Mutating a minibinder against NuoE

The target is the bacterial NADH-quinone oxidoreductase subunit NuoE.

Target sequence: MNLTEEEKRVAIEETGDILKRYPGHRGNLIPILQQVQERLGYVPLEAMGEVARHLGIPPMDVYSVVTFYNQFRLIPPGKHQVKVCMGTACHMKGGQIILDCWKRRLRIDVGGVTEDREFSLERVACVGCCTMAPVTVLDEEVYGRMTPTRVDGLLFSHGVKIQKGREQGKEGEIK

Starting minibinder sequence: GKSIEIIVRDESDEAHEMKIKAERFKQFLEIFTDLSIEERLRMLEEFLRKRAPDYNIEVRIVQ

Predicted starting complex, target first:
Amino acid sequence: MNLTEEEKRVAIEETGDILKRYPGHRGNLIPILQQVQERLGYVPLEAMGEVARHLGIPPMDVYSVVTFYNQFRLIPPGKHQVKVCMGTACHMKGGQIILDCWKRRLRIDVGGVTEDREFSLERVACVGCCTMAPVTVLDEEVYGRMTPTRVDGLLFSHGVKIQKGREQGKEGEIK
Amino acid sequence: GKSIEIIVRDESDEAHEMKIKAERFKQFLEIFTDLSIEERLRMLEEFLRKRAPDYNIEVRIVQ
């Protein structure tokens, strides 16, 4: 995923503002990264560079922390975040078919975001619910027993919500 | 000019996902203009050895 020059500039500026509040000690690494993600929605590569410079630590140390902890995202979040469970149980019950369906419908690979930034696609470790496999999480909502037809349905309903507006509450959804 | 090529010889989705992660790490290393291409290659090789020892993924400098 390539950021625009404006996105890069914003990442550097917003990170700089956050860094002003923290002394340049390695012990501030995780708090700083949490603030970056809270402010920007993810941890851009440009932000990681600024953090490494501020703390005086190797860039690879920052990268390792961001990629080690599940809470940090390296890609800009889509407006709607699709997370496909690919744990062992979900994989054995057809999770790959569901992941392939999401890739085809969104026209992105895992770790990507659509050109219009409406959807992002991630794979996640097993959520511990074998009887619901295969599982997709969309915007923190868990959808079990996924099929390609249900992928299409979720995309259609979110396309309808986008056309009609932004507010509609969700009611009686099955997870 | 010289560049680094990441080659995946395994057709699994996991290997291709690891290629995407390696391409992102390569892009991260390019932010640091004082790193030579040889240094970036060594760091990328180490990244792959630690994260993807079971996959047939190769990195090399190409013209």
């Amino acid at each position: 995923m390539n950021l625009t020059e404006e996105e890069k500039r914003v990442a550097i500026e917003e990170t700089g503002d956050i860094l002003k509040r923290y002394p340049g000690h390695r012990g501030n690494l995780i708090p700083i990264l949490q603030q970056v993600q809270e402010r920007l929605g993810y941890v851009p590569l440009e932000a990681m560079g600024e953090v490494a410079r501020h703390l005086g630590i190797p860039p690879m140390d920052v990268y390792s922390v961001v990629t080690f902890y599940n809470q940090f995202r390296l890609i800009p979040p889509g407006k709607h975040q699709v997370k496909v469970c690919m744990g062992t149980a979900c994989h054995m019950k057809g999770g790959q078919i569901i992941l392939d369906c999401w890739k085809r419908r969104l026209r992105i690979d895992v770790g990507g975001v659509t050109e219009d930034r409406e959807f992002s696609l991630e794979r996640v470790a097993c959520v511990g619910c074998c009887t619901m496999a295969p599982v997709t999480v969309l915007d923190e909502e868990v959808y079990g027993r996924m099929t390609p037809t249900r992928v299409d349905g979720l995309l259609f309903s979110h396309g309808v919500k986008i056309q009609k507006g932004r507010e509609q509450g969700k009611e009686g959804e099955i997870k | 000019g010289k560049s680094i090529e990441i080659i995946v010889r395994d057709e699994s989705d996991e290997a291709h996902e690891m290629k995407i992660k390696a391409e992102r790490f390569k892009q991260f290393l390019e932010i640091f203009t004082d790193l030579s291409i040889e240094e970036r290659l060594r760091m990328l090789e180490e990244f792959l050895r630690k994260r993807a020892p079971d996959y047939n993924i190769e990195v090399r400098i190409v013209q």

All structures and outcomes here are computed predictions, not experimental measurements.

1. Problem: How does E17F+R24H+I31D compare with the starting design? Solution: It ranks lower. In the starting binder's first helix, E17 forms a salt bridge with target R123, R24 rests against target L45 and L74, and I31 also meets L45. Removing the acid and putting a charge beside a leucine could both hurt, but the mutant has no reliable pose to confirm this.

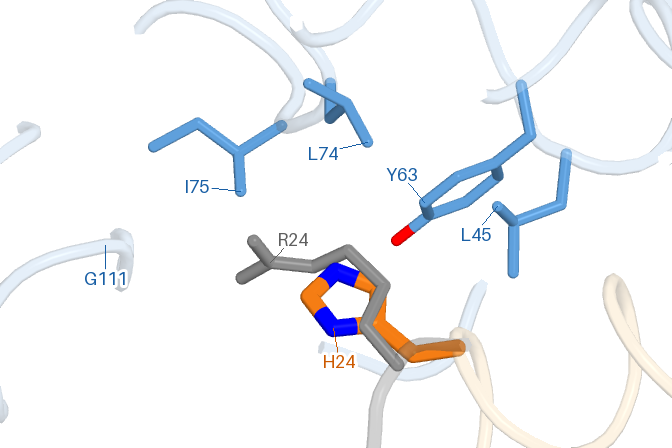
R24H overlaid on the earlier pose near target L45, Y63 and L74, with the old side chain gray, the new one orange and target residues blue. In every panel, a dashed line is a polar contact in that particular model; the description keeps to bonds found in a majority of the models.

2. Problem: What does E17K+R24N do to the starting design? Solution: The mutant comes out behind in the prediction. Its placement is uncertain, though lysine would bring a positive charge toward target R123, and asparagine has less reach toward target L45 and L74.

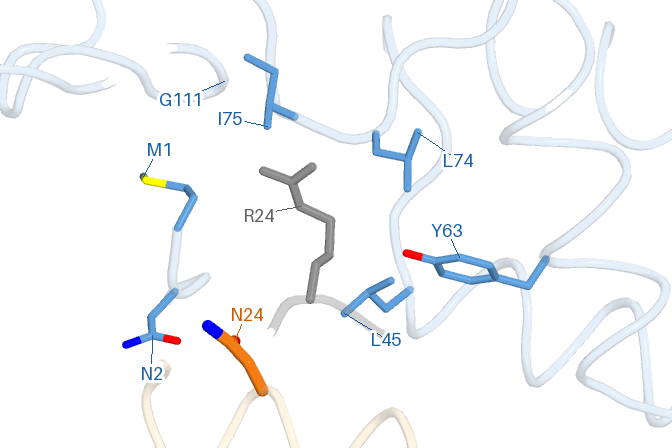
R24N overlaid on the earlier pose near target L45, Y63 and L74.

3. Problem: How does the starting design fare with D13E+E46D? Solution: Its rank is about the same. Binder position 13 gives up a hydrogen bond to target Q96 and a salt bridge to K103, and binder I20 leaves target D109, so these contacts seem dispensable. In the binder's second helix, either acid at 46 only grazes target M60. The starting design is kept.

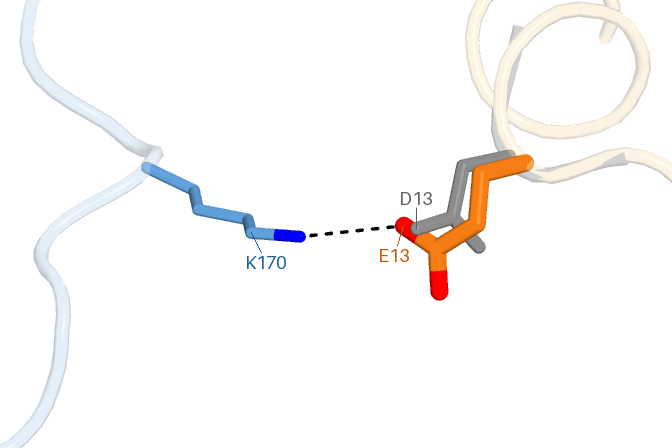
D13E near target K170, with the old binder overlaid on the new pose.

4. Problem: Where does E14L+E17R+Q27T rank against the starting design? Solution: It ranks lower, with no dependable pose. Both binder glutamates that pair with target R123 are gone, and arginine might repel that residue. Threonine also shortens binder Q27, which hydrogen-bonds to target N2 and touches L45.

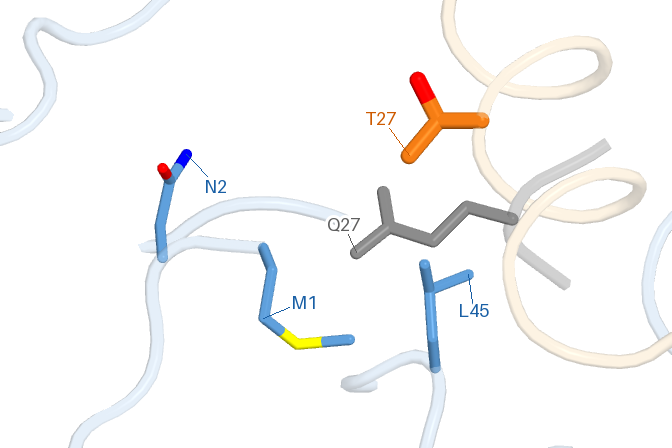
Q27T with target M1, N2 and L45.

5. Problem: What follows from F32M+E46L in the starting design? Solution: The prediction puts it behind. F32, in the loop after the binder's first helix, lies against target G49 and P59, while binder E46 hardly reaches target M60. Both replacements are hydrophobic like these surfaces, and without a trustworthy pose the decline is unexplained.

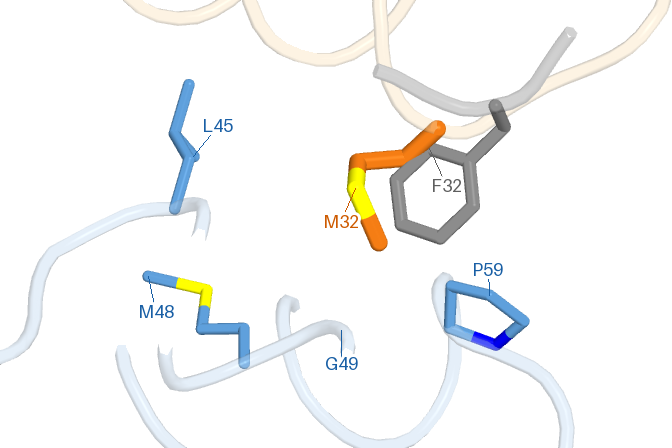
F32M with target L45, M48, G49 and P59.

6. Problem: How does F25M+Q27M+M43P compare with the starting design? Solution: This mutant ranks lower and cannot be placed with confidence. Originally, binder F25 meets target M60 and Y63, binder M43 meets M60, and binder Q27 hydrogen-bonds to target N2. Proline may disrupt the second helix, though losing the ring at 25 could also matter.

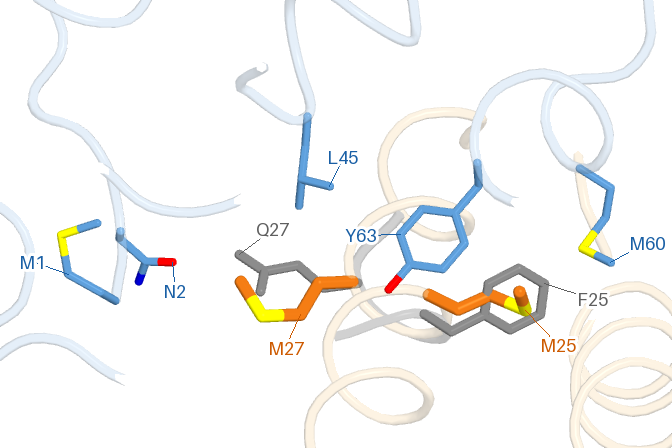
F25M+Q27M with target N2, L45, M60 and Y63.

7. Problem: What happens to the starting design with E14K+E17G+R51N? Solution: It comes out behind in the prediction. The mutations remove both acids facing target R123 and shorten binder R51, which hydrogen-bonds to target T67. Glycine may also loosen the first helix, but the pose is too uncertain to separate these effects.

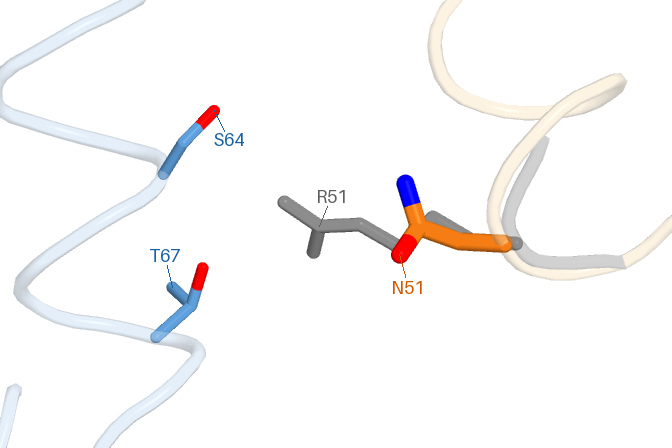
R51N overlaid on the earlier pose near target S64 and T67.

8. Problem: How does E46K+F47V fare against the starting design? Solution: It ranks lower, and its pose is unresolved. Binder F47 sits against target Y63, which the smaller valine may fail to reach. Binder E46 has little target contact, but reversing its charge could contribute too.

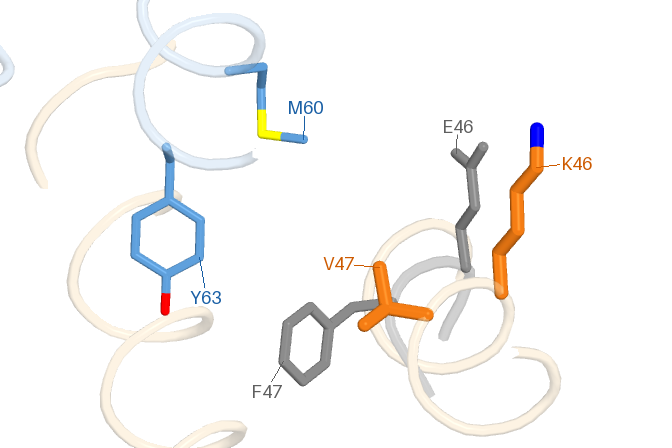
E46K+F47V with target M60 and Y63.

9. Problem: What does I20P+F28L+F32L do to the starting design? Solution: The mutant ranks lower, with no convincing placement. Binder F28 normally nestles among target L45, M48, P59 and Y63, and binder F32 covers target G49 and P59. Leucines keep both positions hydrophobic, whereas proline in place of I20, beside target D109, plausibly distorts the first helix.

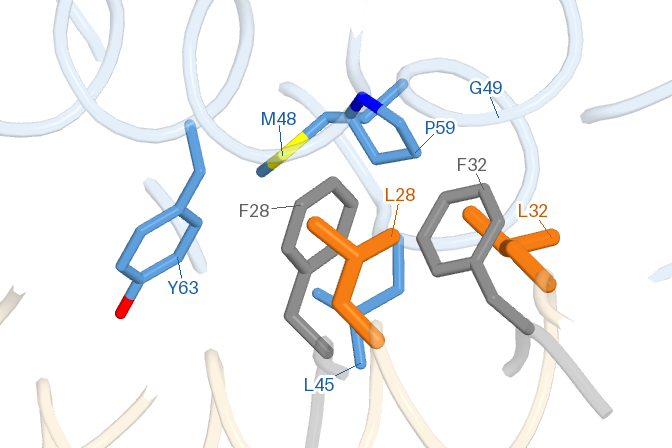
F28L+F32L with target L45, M48, G49, P59 and Y63.

10. Problem: Where does I20R+F28L+L35Y rank against the starting design? Solution: It ranks far higher and becomes the best design so far. Binder R20 adds a salt bridge to target D109, L28 keeps the phenylalanine's hydrophobic neighbors, and Y35 reaches from the loop to target P59, where leucine had no steady contact. Binder K21 gains a backbone hydrogen bond with target Y63, R24 shifts from target L74 to Y63, and L29 meets target P59. Charge pairing and fuller packing probably help, but no mutation can be credited alone.

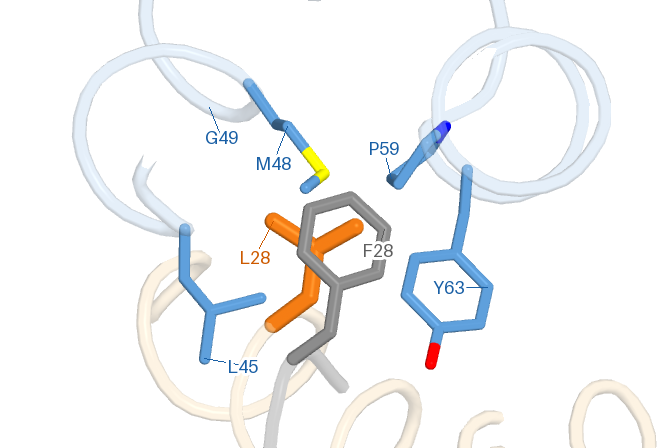
F28L with target L45, M48, G49, P59 and Y63.

11. Problem: How does D13N+R24L+Y35F compare with the best design so far, from mutant 10? Solution: It comes out far behind in the prediction. Binder D13 pairs with target K103 but lies near the like-charged D100, so neutralizing it removes both attraction and repulsion. Binder R24 and Y35, which touch target Y63 and P59 respectively, lose their polar groups. With no reliable pose, the size of the drop is unexplained.

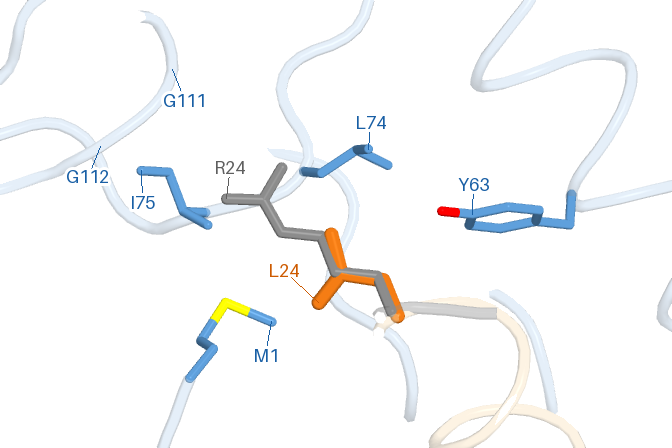
R24L with target Y63, L74 and I75.

12. Problem: What does E17Q+L29I+F32I do to mutant 10? Solution: The result ranks lower. Binder Q17 loses the salt bridge to target R123, and I29 only brushes target P59. Binder I32 still meets target G49 and P59 but trades packing against R53 for a backbone hydrogen bond, which binder I31 loses. A new hydrogen bond from binder R51 to target S64 apparently cannot offset the lost charge pair and thinner packing.

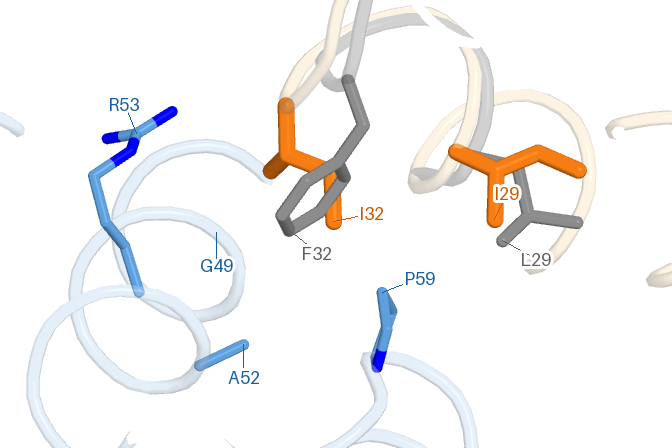
L29I+F32I with target G49, A52, R53 and P59.

13. Problem: How does mutant 10 fare with L28F+I31L+Y35L? Solution: It ranks far lower. Binder F28 touches the same residues as leucine, and L31 stays against target L45 and E46 but loses the backbone hydrogen bond with R53. Binder positions 29 and 35 leave target P59, F32 leaves R53, and R24 returns from target Y63 to L74, while Q27 regains its bond to target N2. The drop despite keeping binder R20 suggests that L28, Y35 or both matter to the earlier gain.

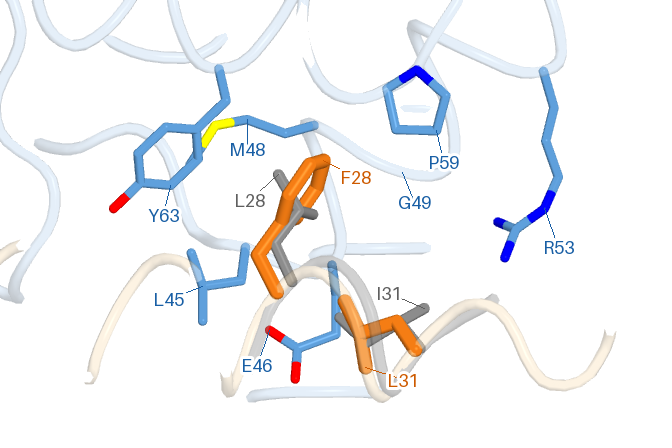
L28F+I31L with target L45, E46, M48, R53, P59 and Y63.

14. Problem: Where does D34E+R51F rank against mutant 10? Solution: It comes out far ahead in the prediction and is now the best design so far. In the binder's loop, the longer E34 forms a salt bridge with target R53, where aspartate had no steady partner. In the second helix, F51 exchanges a hydrogen bond to target T67 for packing against M60, S64 and F68. Binder M18 and K21 also settle against F68, and K21 against T67. Covering this largely hydrophobic surface likely helps, though the salt bridge may share the credit.

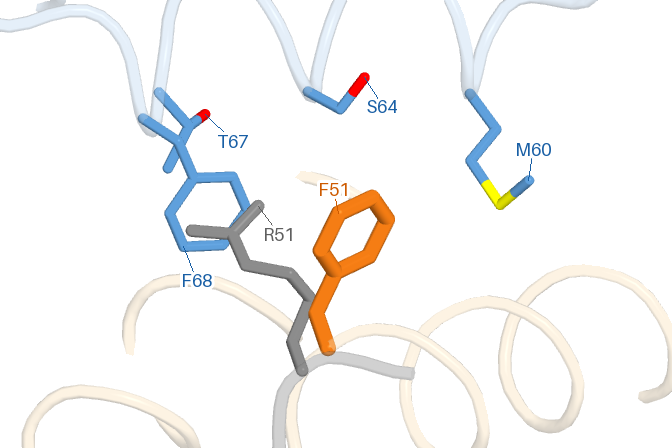
R51F with target M60, S64, T67 and F68.

15. Problem: How does D13E+R24V+I31L compare with the best design so far, from mutant 14? Solution: The two rank about equally, so mutant 14 stays. Binder position 13 loses only faint contacts with target Q96 and K103. Binder V24 keeps target Y63 and swaps L74 for L45, which binder Q27 leaves. Binder L31 retains target L45 and E46 and adds a backbone hydrogen bond with R53. Arginine at 24 thus seems unnecessary in this setting.

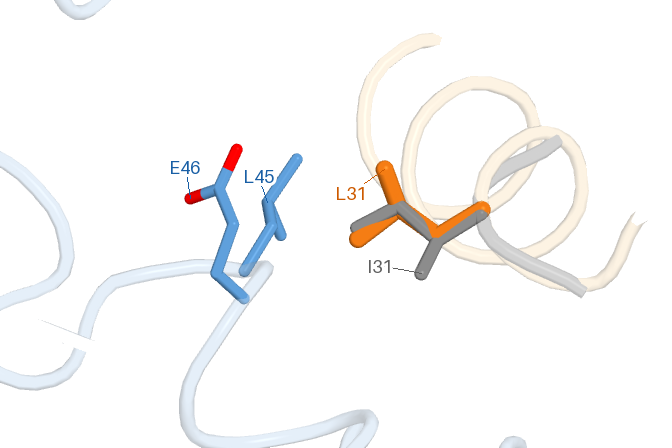
I31L with target L45 and E46.

16. Problem: What does D13E+K21R do to mutant 14? Solution: The ranking hardly moves, and neither mutation is kept. Binder E13 merely skims target R123. Binder R21 preserves the backbone hydrogen bond with target Y63 and the contact with F68, and hydrogen-bonds to the backbone of T67 instead of leaning on that residue. Either long, basic side chain appears to fit.

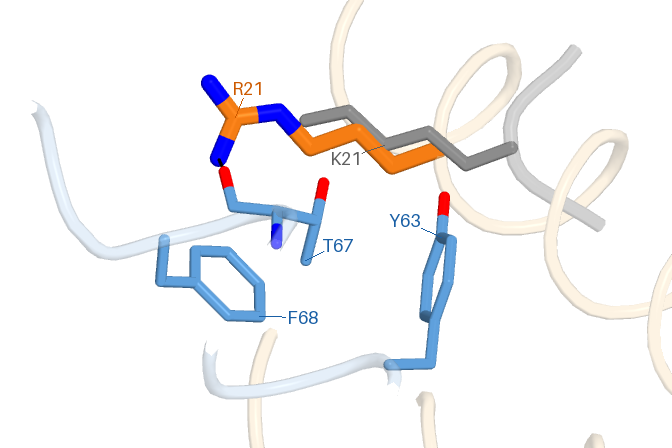
K21R with target Y63, T67 and F68.

17. Problem: How does mutant 14 fare with Q27M+F32M? Solution: It comes out roughly level in the prediction, and the mutations are not adopted. Binder M27 still meets target L45, and M32 still covers target G49, R53 and P59, although binder L28 slips away from P59. Flexible methionine seems an adequate substitute at both positions here.

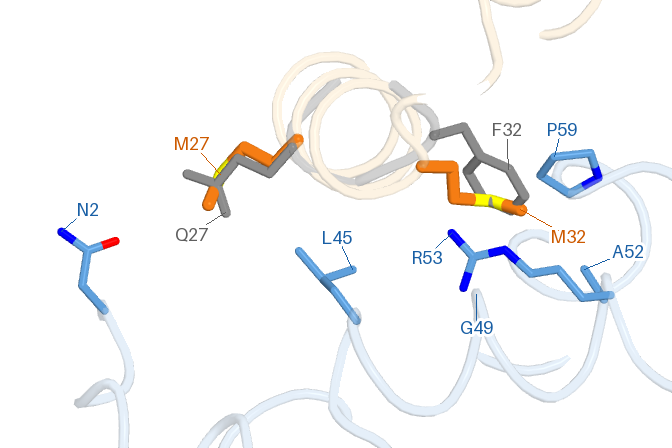
Q27M+F32M with target L45, G49, R53 and P59.

The best design overall is mutant 14, which carries I20R+F28L+D34E+L35Y+R51F. It ranks far higher than the start and has a confidently predicted interface.

Final sequence: GKSIEIIVRDESDEAHEMKRKAERFKQLLEIFTEYSIEERLRMLEEFLRKFAPDYNIEVRIVQ

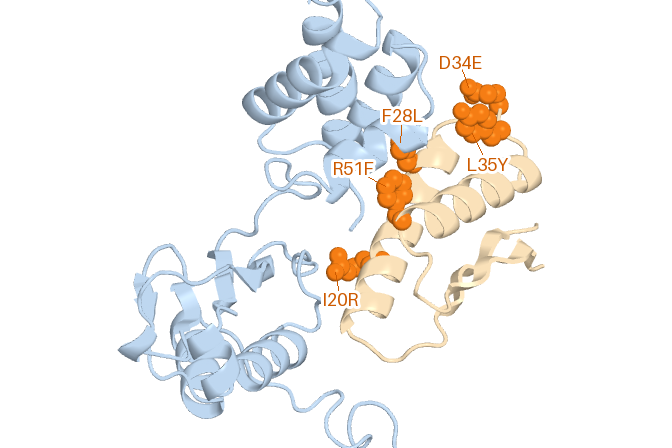
The final complex, with the target pale blue, the binder pale orange and side chains that differ from the start as orange spheres.

The predictions favor a binder that covers the target's hydrophobic surface at L45, M48, P59, M60, Y63 and F68. Binder F25, L28, L29, I31, F32 and Y35 supply nonpolar or aromatic surface from the first helix and loop. F47 and F51 add rings from the second helix, with M18 and the long side chain of K21 helping to cover target F68. Around this patch, the favored charges complement the target: binder E17 with target R123, binder R20 near target D109 and the V110 backbone, and binder E34 with target R53.

Binder position 13 seems to contribute little, and V24, R21, M27, L31 and M32 are tolerated in the combinations tried on the final design. The predictions argue against prolines in the helices, removing the acid at 17, shrinking F47 and retreating from target P59. Because every mutant combines several mutations, these preferences for individual positions remain inferences.